# Mutating a minibinder against a Streptomyces peptidoglycan binding-like protein

An arginine on one of the target's helices marked the middle of this site, with a strand phenylalanine to one side and a stretch of acidic loop to the other. The target was a peptidoglycan binding-like domain-containing protein from an unclassified Streptomyces, and the binder was a 94-residue minibinder.

Target sequence: MKRLLASFAAIATITLSAVATGATPASAAMPVCSSFAGYTDAAGYVTVVPLDAAQSNFCSLQAGNRGESVRALQQTLNGCYYDGVTRLAEDGDFGPATTKALKRAQQMAGVTADGVYGPNTRDAIRWYWSQNWQPRCLRLSAAPQPVR

Starting binder: MSGEAVVKAAIIKKTDNELEAVGFGDMEVEDKDGKKYKVYFYAEFTVEKKDNKPTIKNIIAQSDGKPLKVKSAKVKKMEFKDNFLDLVLKIELA

A model of the two together, with the target as the first chain:
Amino acid sequence: MKRLLASFAAIATITLSAVATGATPASAAMPVCSSFAGYTDAAGYVTVVPLDAAQSNFCSLQAGNRGESVRALQQTLNGCYYDGVTRLAEDGDFGPATTKALKRAQQMAGVTADGVYGPNTRDAIRWYWSQNWQPRCLRLSAAPQPVR
Amino acid sequence: MSGEAVVKAAIIKKTDNELEAVGFGDMEVEDKDGKKYKVYFYAEFTVEKKDNKPTIKNIIAQSDGKPLKVKSAKVKKMEFKDNFLDLVLKIELA
């Protein structure tokens, strides 16, 4: 079984060295996202992305999961994939409404619409970036890199 | 309506003079008819490093997906925990 590049996606972000701790990946044993981080782009926009307890973005969310990581995903689903009718409650409960909204986002982003958030979905969807209440919907890879 | 929200915020940026953080919180409120419901918050903060003085840069409230207007919000308590801030906010809704 090839573990192509899934860990490679982790380099796009933060934590520089956080990947080392943890998990020994089995092909199906991705940890649940139970934490979060904010990412800032070079223009000063911020988005919030699920992480696992070890601060890795190589993690998953699905029906039955709870917490601030789910809140982070729900914020992006409302901000960038609102269907004009029903806004998610952003309550940190990954229930049927969140599953439906995620499947819609996955379908629009051209990945498998299985209602399970993971690295493929993370990289494919547009995230809700904001600055002073001005929103932008951009994939993580499309945001301007910080300039220091 | 007013209350106290417990917020957990991730530190996203550190400069020589300040930190920036973003986070989520909630509180339970009771309306004029005695009906209780939860309000959920997203908030953005700065903290001056010299005296650990927090400022709320942005706060958004909602309940059941419906936006709510925040009339006032102030930091009542703040505590550093690893790469997070634990905060208590005093909030008044319109």
């Amino acid at each position: 079984m090839k573990r192509l590049l899934a860990s490679f996606a982790a380099i796009a972000t933060i934590t520089l060295s956080a990947v080392a701790t943890g998990a020994t990946p089995a092909s199906a044993a991705m940890p649940v996202c139970s934490s979060f981080a904010g990412y800032t782009d070079a223009a000063g926009y911020v988005t919030v992305v699920p992480l696992d307890a070890a601060q890795s973005n190589f993690c998953s969310l699905q029906a039955g999961n709870r917490g601030e990581s789910v809140r982070a995903l729900q914020q992006t689903l409302n901000g960038c994939y609102y269907d004009g009718v029903t806004r998610l409650a952003e309550d940190g409960d990954f229930g049927p409404a969140t599953t439906k909204a995620l499947k819609r986002a996955q379908q629009m982003a051209g990945v498998t619409a299985d209602g399970v958030y993971g690295p493929n979905t993370r990289d494919a969807i547009r995230w809700y970036w904001s600055q002073n209440w001005q929103p932008r919907c951009l994939r993580l890879s499309a945001a301007p890199q910080p300039v220091r | 309506m007013s209350g106290e929200a417990v917020v957990k915020a991730a530190i996203i940026k550190k400069t020589d003079n300040e930190l920036e953080a973003v986070g989520f919180g909630d509180m339970e409120v009771e309306d004029k008819d005695g009906k209780k419901y939860k309000v959920y918050f997203y908030a953005e903060f700065t903290v001056e490093k010299k005296d650990n003085k927090p400022t709320i840069k942005n706060i958004i409230a909602q309940s059941d997906g419906k936006p709510l207007k925040v009339k006032s919000a102030k930091v009542k308590k703040m505590e550093f925990k690893d790469n997070f801030l634990d905060l208590v906010l005093k909030i008044e809704l319109a």

That arginine, the target's Arg71, hydrogen-bonded to the binder's backbone at Gly25 and Phe41, while the target's Phe36 met the binder's Ala10, Phe24 and Phe84. All structures and binding outcomes here were computed by a model, not measured. In each round a script mutated the best binder so far, the reference, and the variant was compared with it.

## Round 1: A9I + Y42V

The binder's Ala9, on strand 1, only grazed the target's Phe36, and Tyr42, on strand 3, rested against the target's Gln75. With A9I + Y42V, the predicted hold on the target loosened sharply. The model could not place the variant reliably. Valine may have been too short to reach Gln75, but the two mutations could not be separated.

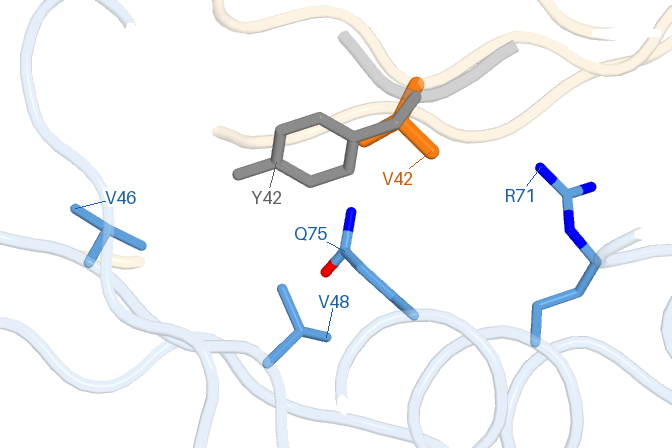
Y42V overlaid on the reference pose near the target's Val46, Val48, Arg71 and Gln75, with the old side chain gray, the new one orange and target residues blue. These views use one predicted model apiece and draw its polar contacts as dashes; the discussion ignores those that don't recur across predictions.

## Round 2: F24L

The binder's Phe24, on strand 2, sat among the target's Phe36, Val48, Glu68, Arg71 and Ala72. When F24L was introduced, the modelled complex was much weaker. Leucine lost Val48 and Glu68, although the binder's Val22 picked up Val48. This hollow between strands and helix probably needed the breadth of a ring, and hydrophobicity alone did not suffice.

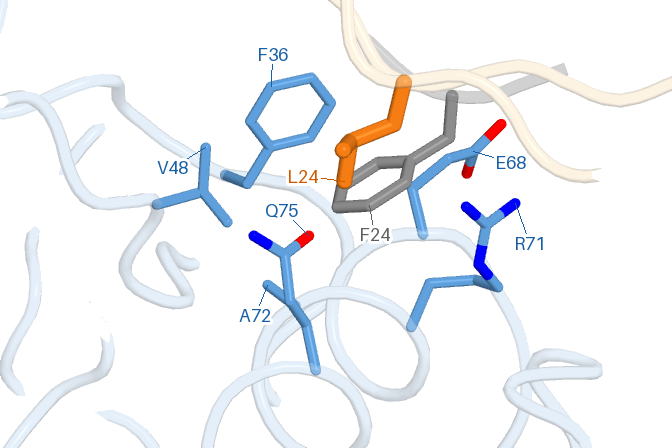
F24L among the target's Phe36, Val48, Glu68, Arg71, Ala72 and Gln75.

## Round 3: P67G

Pro67 lay in a binder loop, with no persistent target contact. The likely effect of P67G was that binding became neither stronger nor weaker. Glycine made no lasting contact either, so the proline's rigidity seemed to matter little here. The starting design remained the reference.

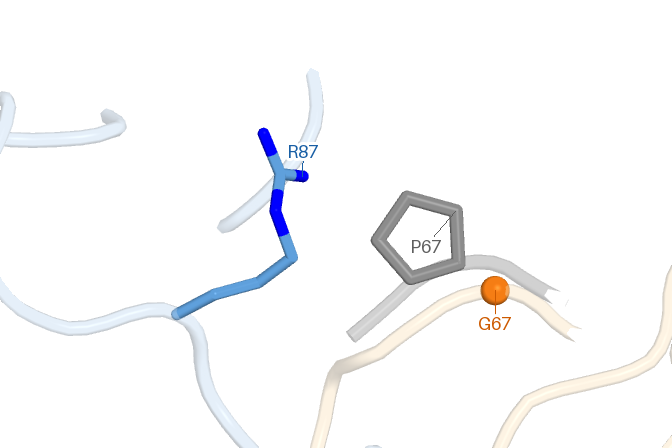
P67G near the target's Arg87.

## Round 4: A9V + Y40F

The binder's Ala9 brushed the target's Phe36, and its Tyr40, on strand 3, lay against the target's Arg71 and Asp91. On the prediction, I'd call A9V + Y40F a heavy loser for binding. No dependable binding mode emerged. Removing a hydroxyl from these charged surroundings could have been costly, but so could the branched side chain at position 9.

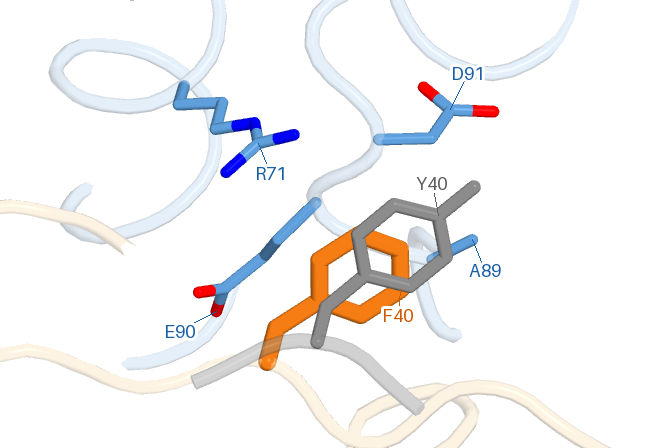
Y40F beside the target's Arg71, Ala89, Glu90 and Asp91.

## Round 5: K69P

Lys69, another binder loop residue, had no regular contact with the target. With K69P, the predicted hold tightened, and the variant became the reference. Proline also stayed clear of the target, so contacts did not explain the gain. It may have stiffened the loop in a useful shape.

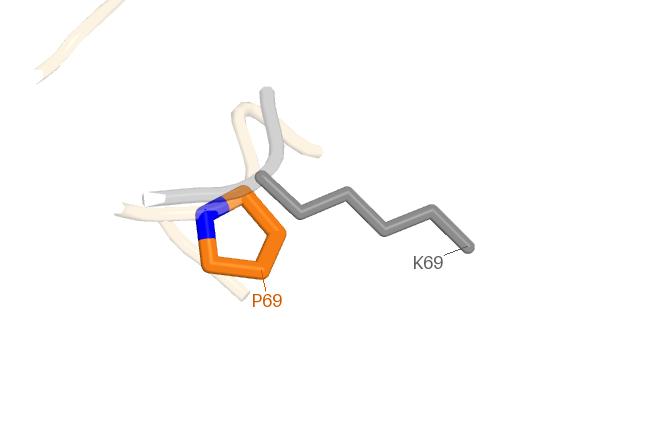
K69P, with no target residue close enough to draw.

## Round 6: A10Y

The binder's Ala10, on strand 1, set its methyl group against the target's Phe36. When A10Y was introduced, the computed complex was far weaker. The model found no convincing placement, leaving no contacts to inspect. In this reference, at least, the much larger side chain seemed hard to accommodate.

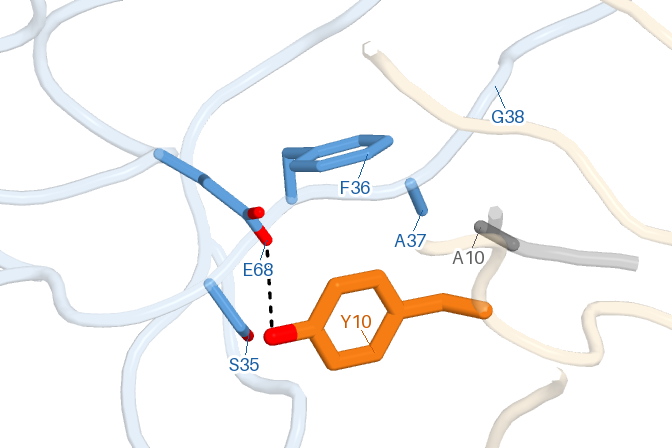
A10Y near the target's Ser35, Phe36, Ala37, Gly38 and Glu68.

## Round 7: Y40H

The binder's Tyr40 bridged the target's Arg71 and Asp91. The likely effect of Y40H was that binding got weaker. Histidine touched Glu90 and Asp91 but let go of Arg71, which formed a salt bridge with the binder's Asp26. The binder also lost Lys8's contact with the target's Phe36 and Gln62's hydrogen bond to the Glu90 backbone. I suspect the smaller ring could not span the arginine and aspartate as tyrosine had.

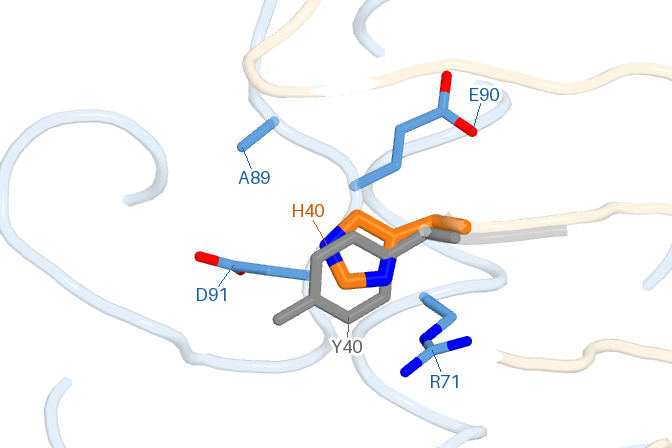
Y40H beside the target's Arg71, Ala89, Glu90 and Asp91.

## Round 8: I12Q + F24L

The binder's Ile12, on strand 1, covered the target's Gly38 and Val46, while Phe24 filled the hollow between the target's Phe36 and Arg71. I'd call I12Q + F24L a big loser for predicted binding. Glutamine kept isoleucine's contacts and added hydrogen bonds to the target's Thr40 and Gly38 backbone, but leucine again missed Val48 and Glu68. Since F24L alone had fared badly, I could only conclude that the new bonds did not rescue it.

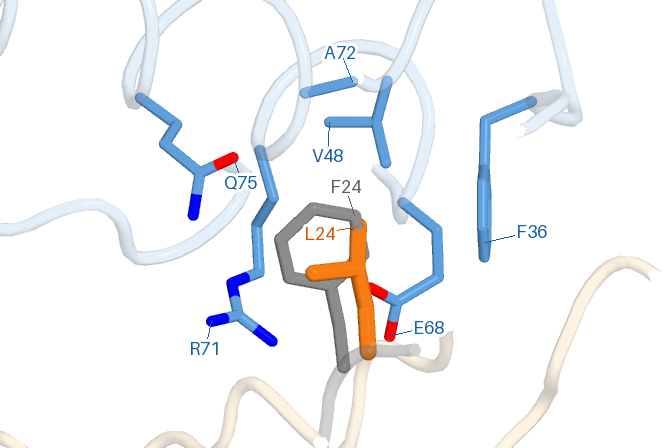
F24L among the target's Phe36, Val48, Glu68, Arg71, Ala72 and Gln75.

## Round 9: I12K + G65E

The binder's Ile12 leaned on the target's Gly38 and Val46, and Gly65, in a binder loop, skimmed the target's Arg87, Leu88 and Ala89. With I12K + G65E, the modelled hold loosened greatly. The binder's position became uncertain. Either mutation could have been responsible: lysine brought charge to a nonpolar patch, and glutamate added bulk where the loops approached each other.

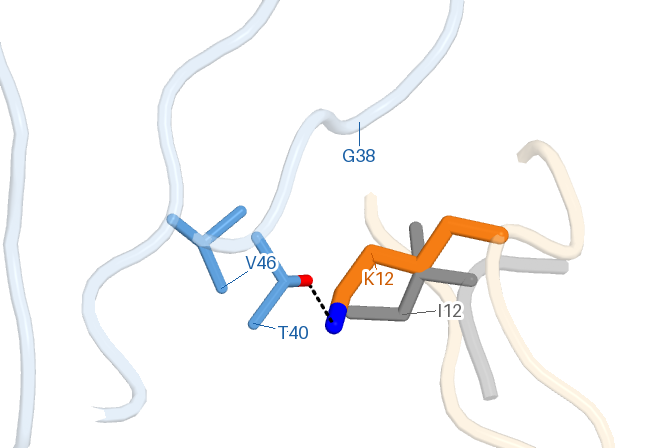
I12K near the target's Gly38, Thr40 and Val46.

## Round 10: Y40I

The ring of the binder's Tyr40 lay along the target's Arg71 and Asp91. When Y40I was introduced, the predicted complex was much weaker. Isoleucine kept Arg71 but lost Asp91, and the binder's Phe41 gave up its backbone hydrogen bond to the arginine. The binder's Asp26 again paired with Arg71, though the binder's Lys38 now brought a like charge close by. Histidine and isoleucine each kept only one of tyrosine's partners, suggesting that the position needed to engage both.

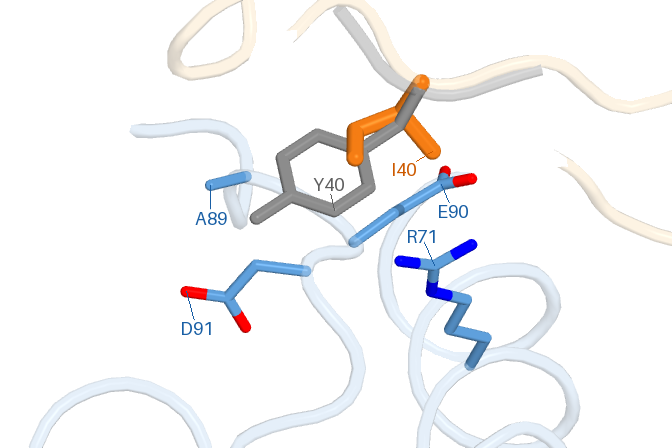
Y40I beside the target's Arg71, Ala89, Glu90 and Asp91.

## Round 11: Q62W

The binder's Gln62, on strand 4, hydrogen-bonded to the target's backbone at Ala89 and Glu90. The likely effect of Q62W was that binding got far weaker. The model settled on no trustworthy arrangement. A glutamine amide can both donate and accept hydrogen bonds, which suits exposed backbone, and a bulky indole probably could not reproduce that fit.

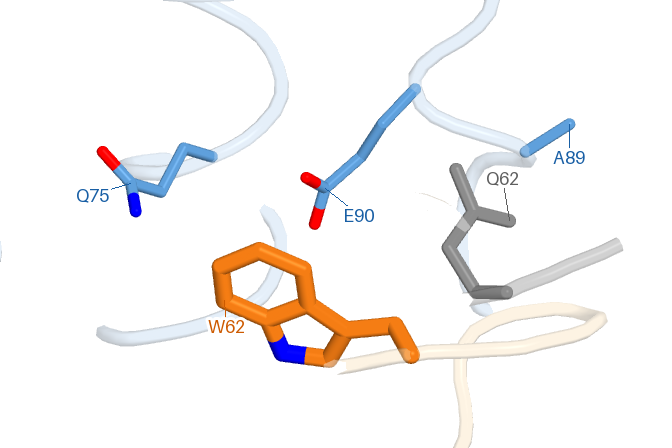
Q62W near the target's Gln75, Ala89 and Glu90.

## Round 12: A9R + Q62A

The binder's Ala9 sat at the fringe of the target's Phe36, and Gln62 held the target's Ala89 and Glu90 backbone. By the model, I'd call A9R + Q62A a severe loser for binding. It gave no credible docked structure. Alanine's side chain could not make glutamine's hydrogen bonds, a plausible cause, though the long, charged arginine at position 9 may have contributed.

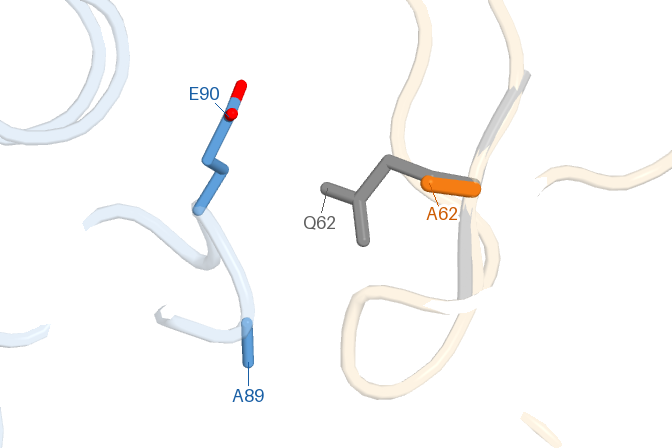
Q62A overlaid on the reference pose, beside the target's Ala89 and Glu90.

## Round 13: I12V + F24M

The binder's Ile12 touched the target's Gly38 and Val46, and Phe24 reached from the target's Phe36 and Val48 across to the helix. With I12V + F24M, the computed hold loosened markedly. Valine lost Val46, and methionine kept phenylalanine's partners except Val48, which passed to the binder's Val22. A new hydrogen bond from the binder's Glu44 to the target's Ser130 did not compensate. Both mutations probably thinned the hydrophobic packing, though neither was tested alone.

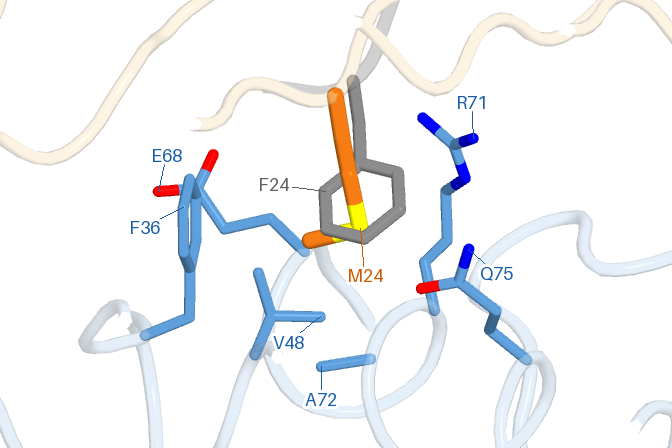
F24M among the target's Phe36, Val48, Glu68, Arg71, Ala72 and Gln75.

## Round 14: V22A

The binder's Val22, on strand 2, nestled against the target's Val46. When V22A was introduced, the modelled complex was weaker. Alanine only brushed the target's Phe36, Val46 and Val48. Contacts gained elsewhere, including the binder's Tyr42 against Val48, did not offset the change. Removing valine's methyl groups probably left the hydrophobic patch underfilled.

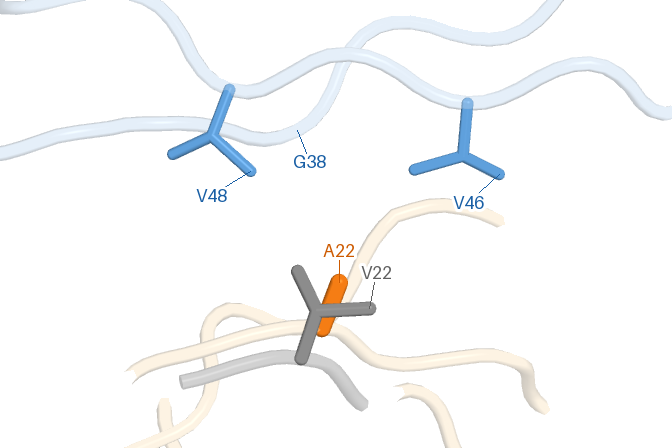
V22A near the target's Gly38, Val46 and Val48.

## Round 15: V22W + Y40H

The binder's Val22 met the target's Val46, and its Tyr40 met the target's Arg71 and Asp91. The likely effect of V22W + Y40H was that binding got much weaker. The variant could not be positioned with any certainty. Y40H alone had cost less, so tryptophan probably added to the damage, perhaps by overfilling a space suited to valine.

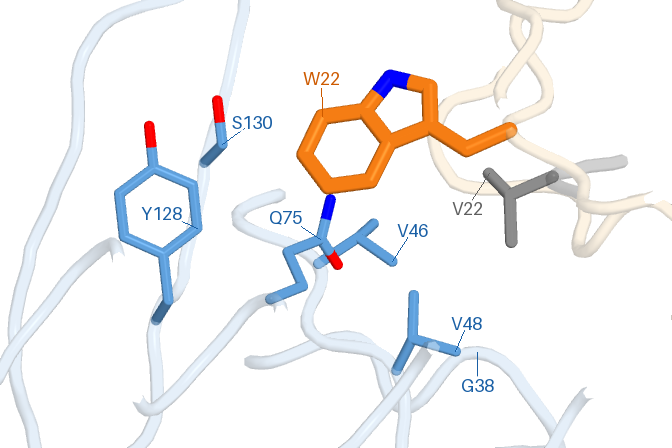
V22W near the target's Gly38, Val46, Val48, Gln75, Tyr128 and Ser130.

## Round 16: I60Y + K81D

Neither the binder's Ile60, on strand 4, nor its Lys81, on strand 5, had a sustained target contact. I'd call I60Y + K81D a winner for predicted binding, and it became the reference, with K69P retained. Tyr60 reached the target's Trp133, while Asp81 stayed out of the interface. Aromatic packing against the indole was the most attractive explanation, but I could not exclude an effect of the charge reversal.

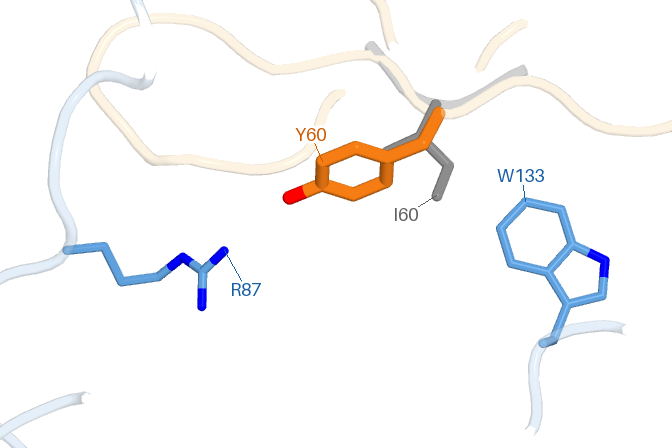
I60Y near the target's Arg87 and Trp133.

## Round 17: A10Y + N17T

The binder's Ala10 still rested against the target's Phe36, and Asn17, in a binder loop, had no stable target contact. With A10Y + N17T, the predicted hold was essentially unchanged, and the reference stayed. Tyr10 lay along the target's Phe36, Ala37 and Gly38 and hydrogen-bonded to its Arg148, while Thr17 made no lasting contact. The binder's Asn58 lost its hydrogen bond to the target's Trp133, perhaps cancelling any gain.

Unlike in round 6, then, tyrosine could fit. The tolerance might have come from N17T or from I60Y + K81D, and the contacts did not say which.

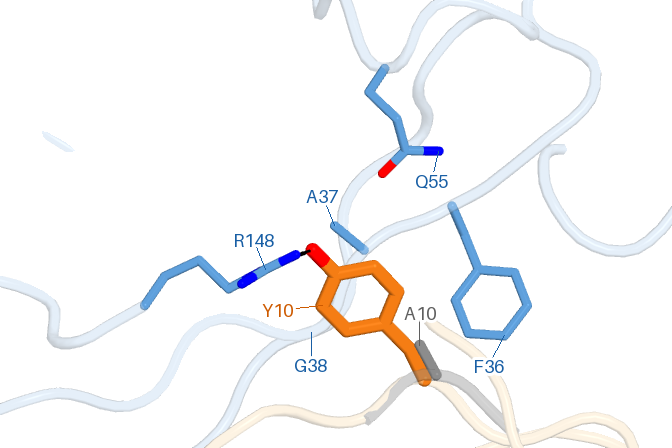
A10Y near the target's Phe36, Ala37, Gly38, Gln55 and Arg148.

## The final design

The best design came from round 16 and carried I60Y + K69P + K81D. It was predicted to bind far better than the start, with a confidently modelled interface.

Final binder: MSGEAVVKAAIIKKTDNELEAVGFGDMEVEDKDGKKYKVYFYAEFTVEKKDNKPTIKNIYAQSDGKPLPVKSAKVKKMEFDDNFLDLVLKIELA

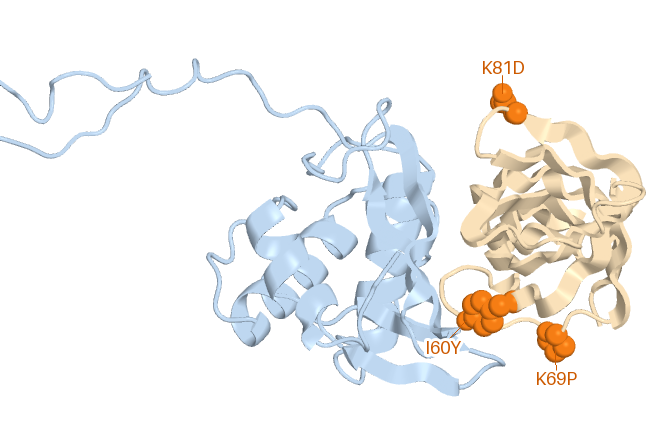
The final complex, with the target pale blue, the binder pale orange and the side chains that differ from the start shown as orange spheres.

## What this target wanted

The predictions favored full hydrophobic coverage of the target's Phe36, Val46 and Val48. That meant an aromatic ring at binder position 24 and a medium-sized aliphatic side chain at 22, supported by Ala10, Ile12 and Phe84. Around the target's Arg71, they favored backbone hydrogen bonds from the binder's Gly25 and Phe41, with Tyr40 spanning to the target's Asp91.

The target's loop from Arg87 to Glu90 was met by hydrogen bonds from the binder's Gln62 and the backbone of Gly65. The target's Trp133 was held by the binder's Asn58 and Tyr60, and an aromatic partner there looked helpful, though it arrived together with K81D. Away from the interface, proline was favored at binder position 69.

The predictions argued against shrinking binder residues 22, 24 or 40, or replacing Gln62 with something bulky. Tyrosine at position 10 was at best neutral. Mutations at 9, 12, 42 and 65 appeared only in losing pairs, so they called for caution without being individually ruled out. New polar contacts repeatedly failed to make up for lost packing.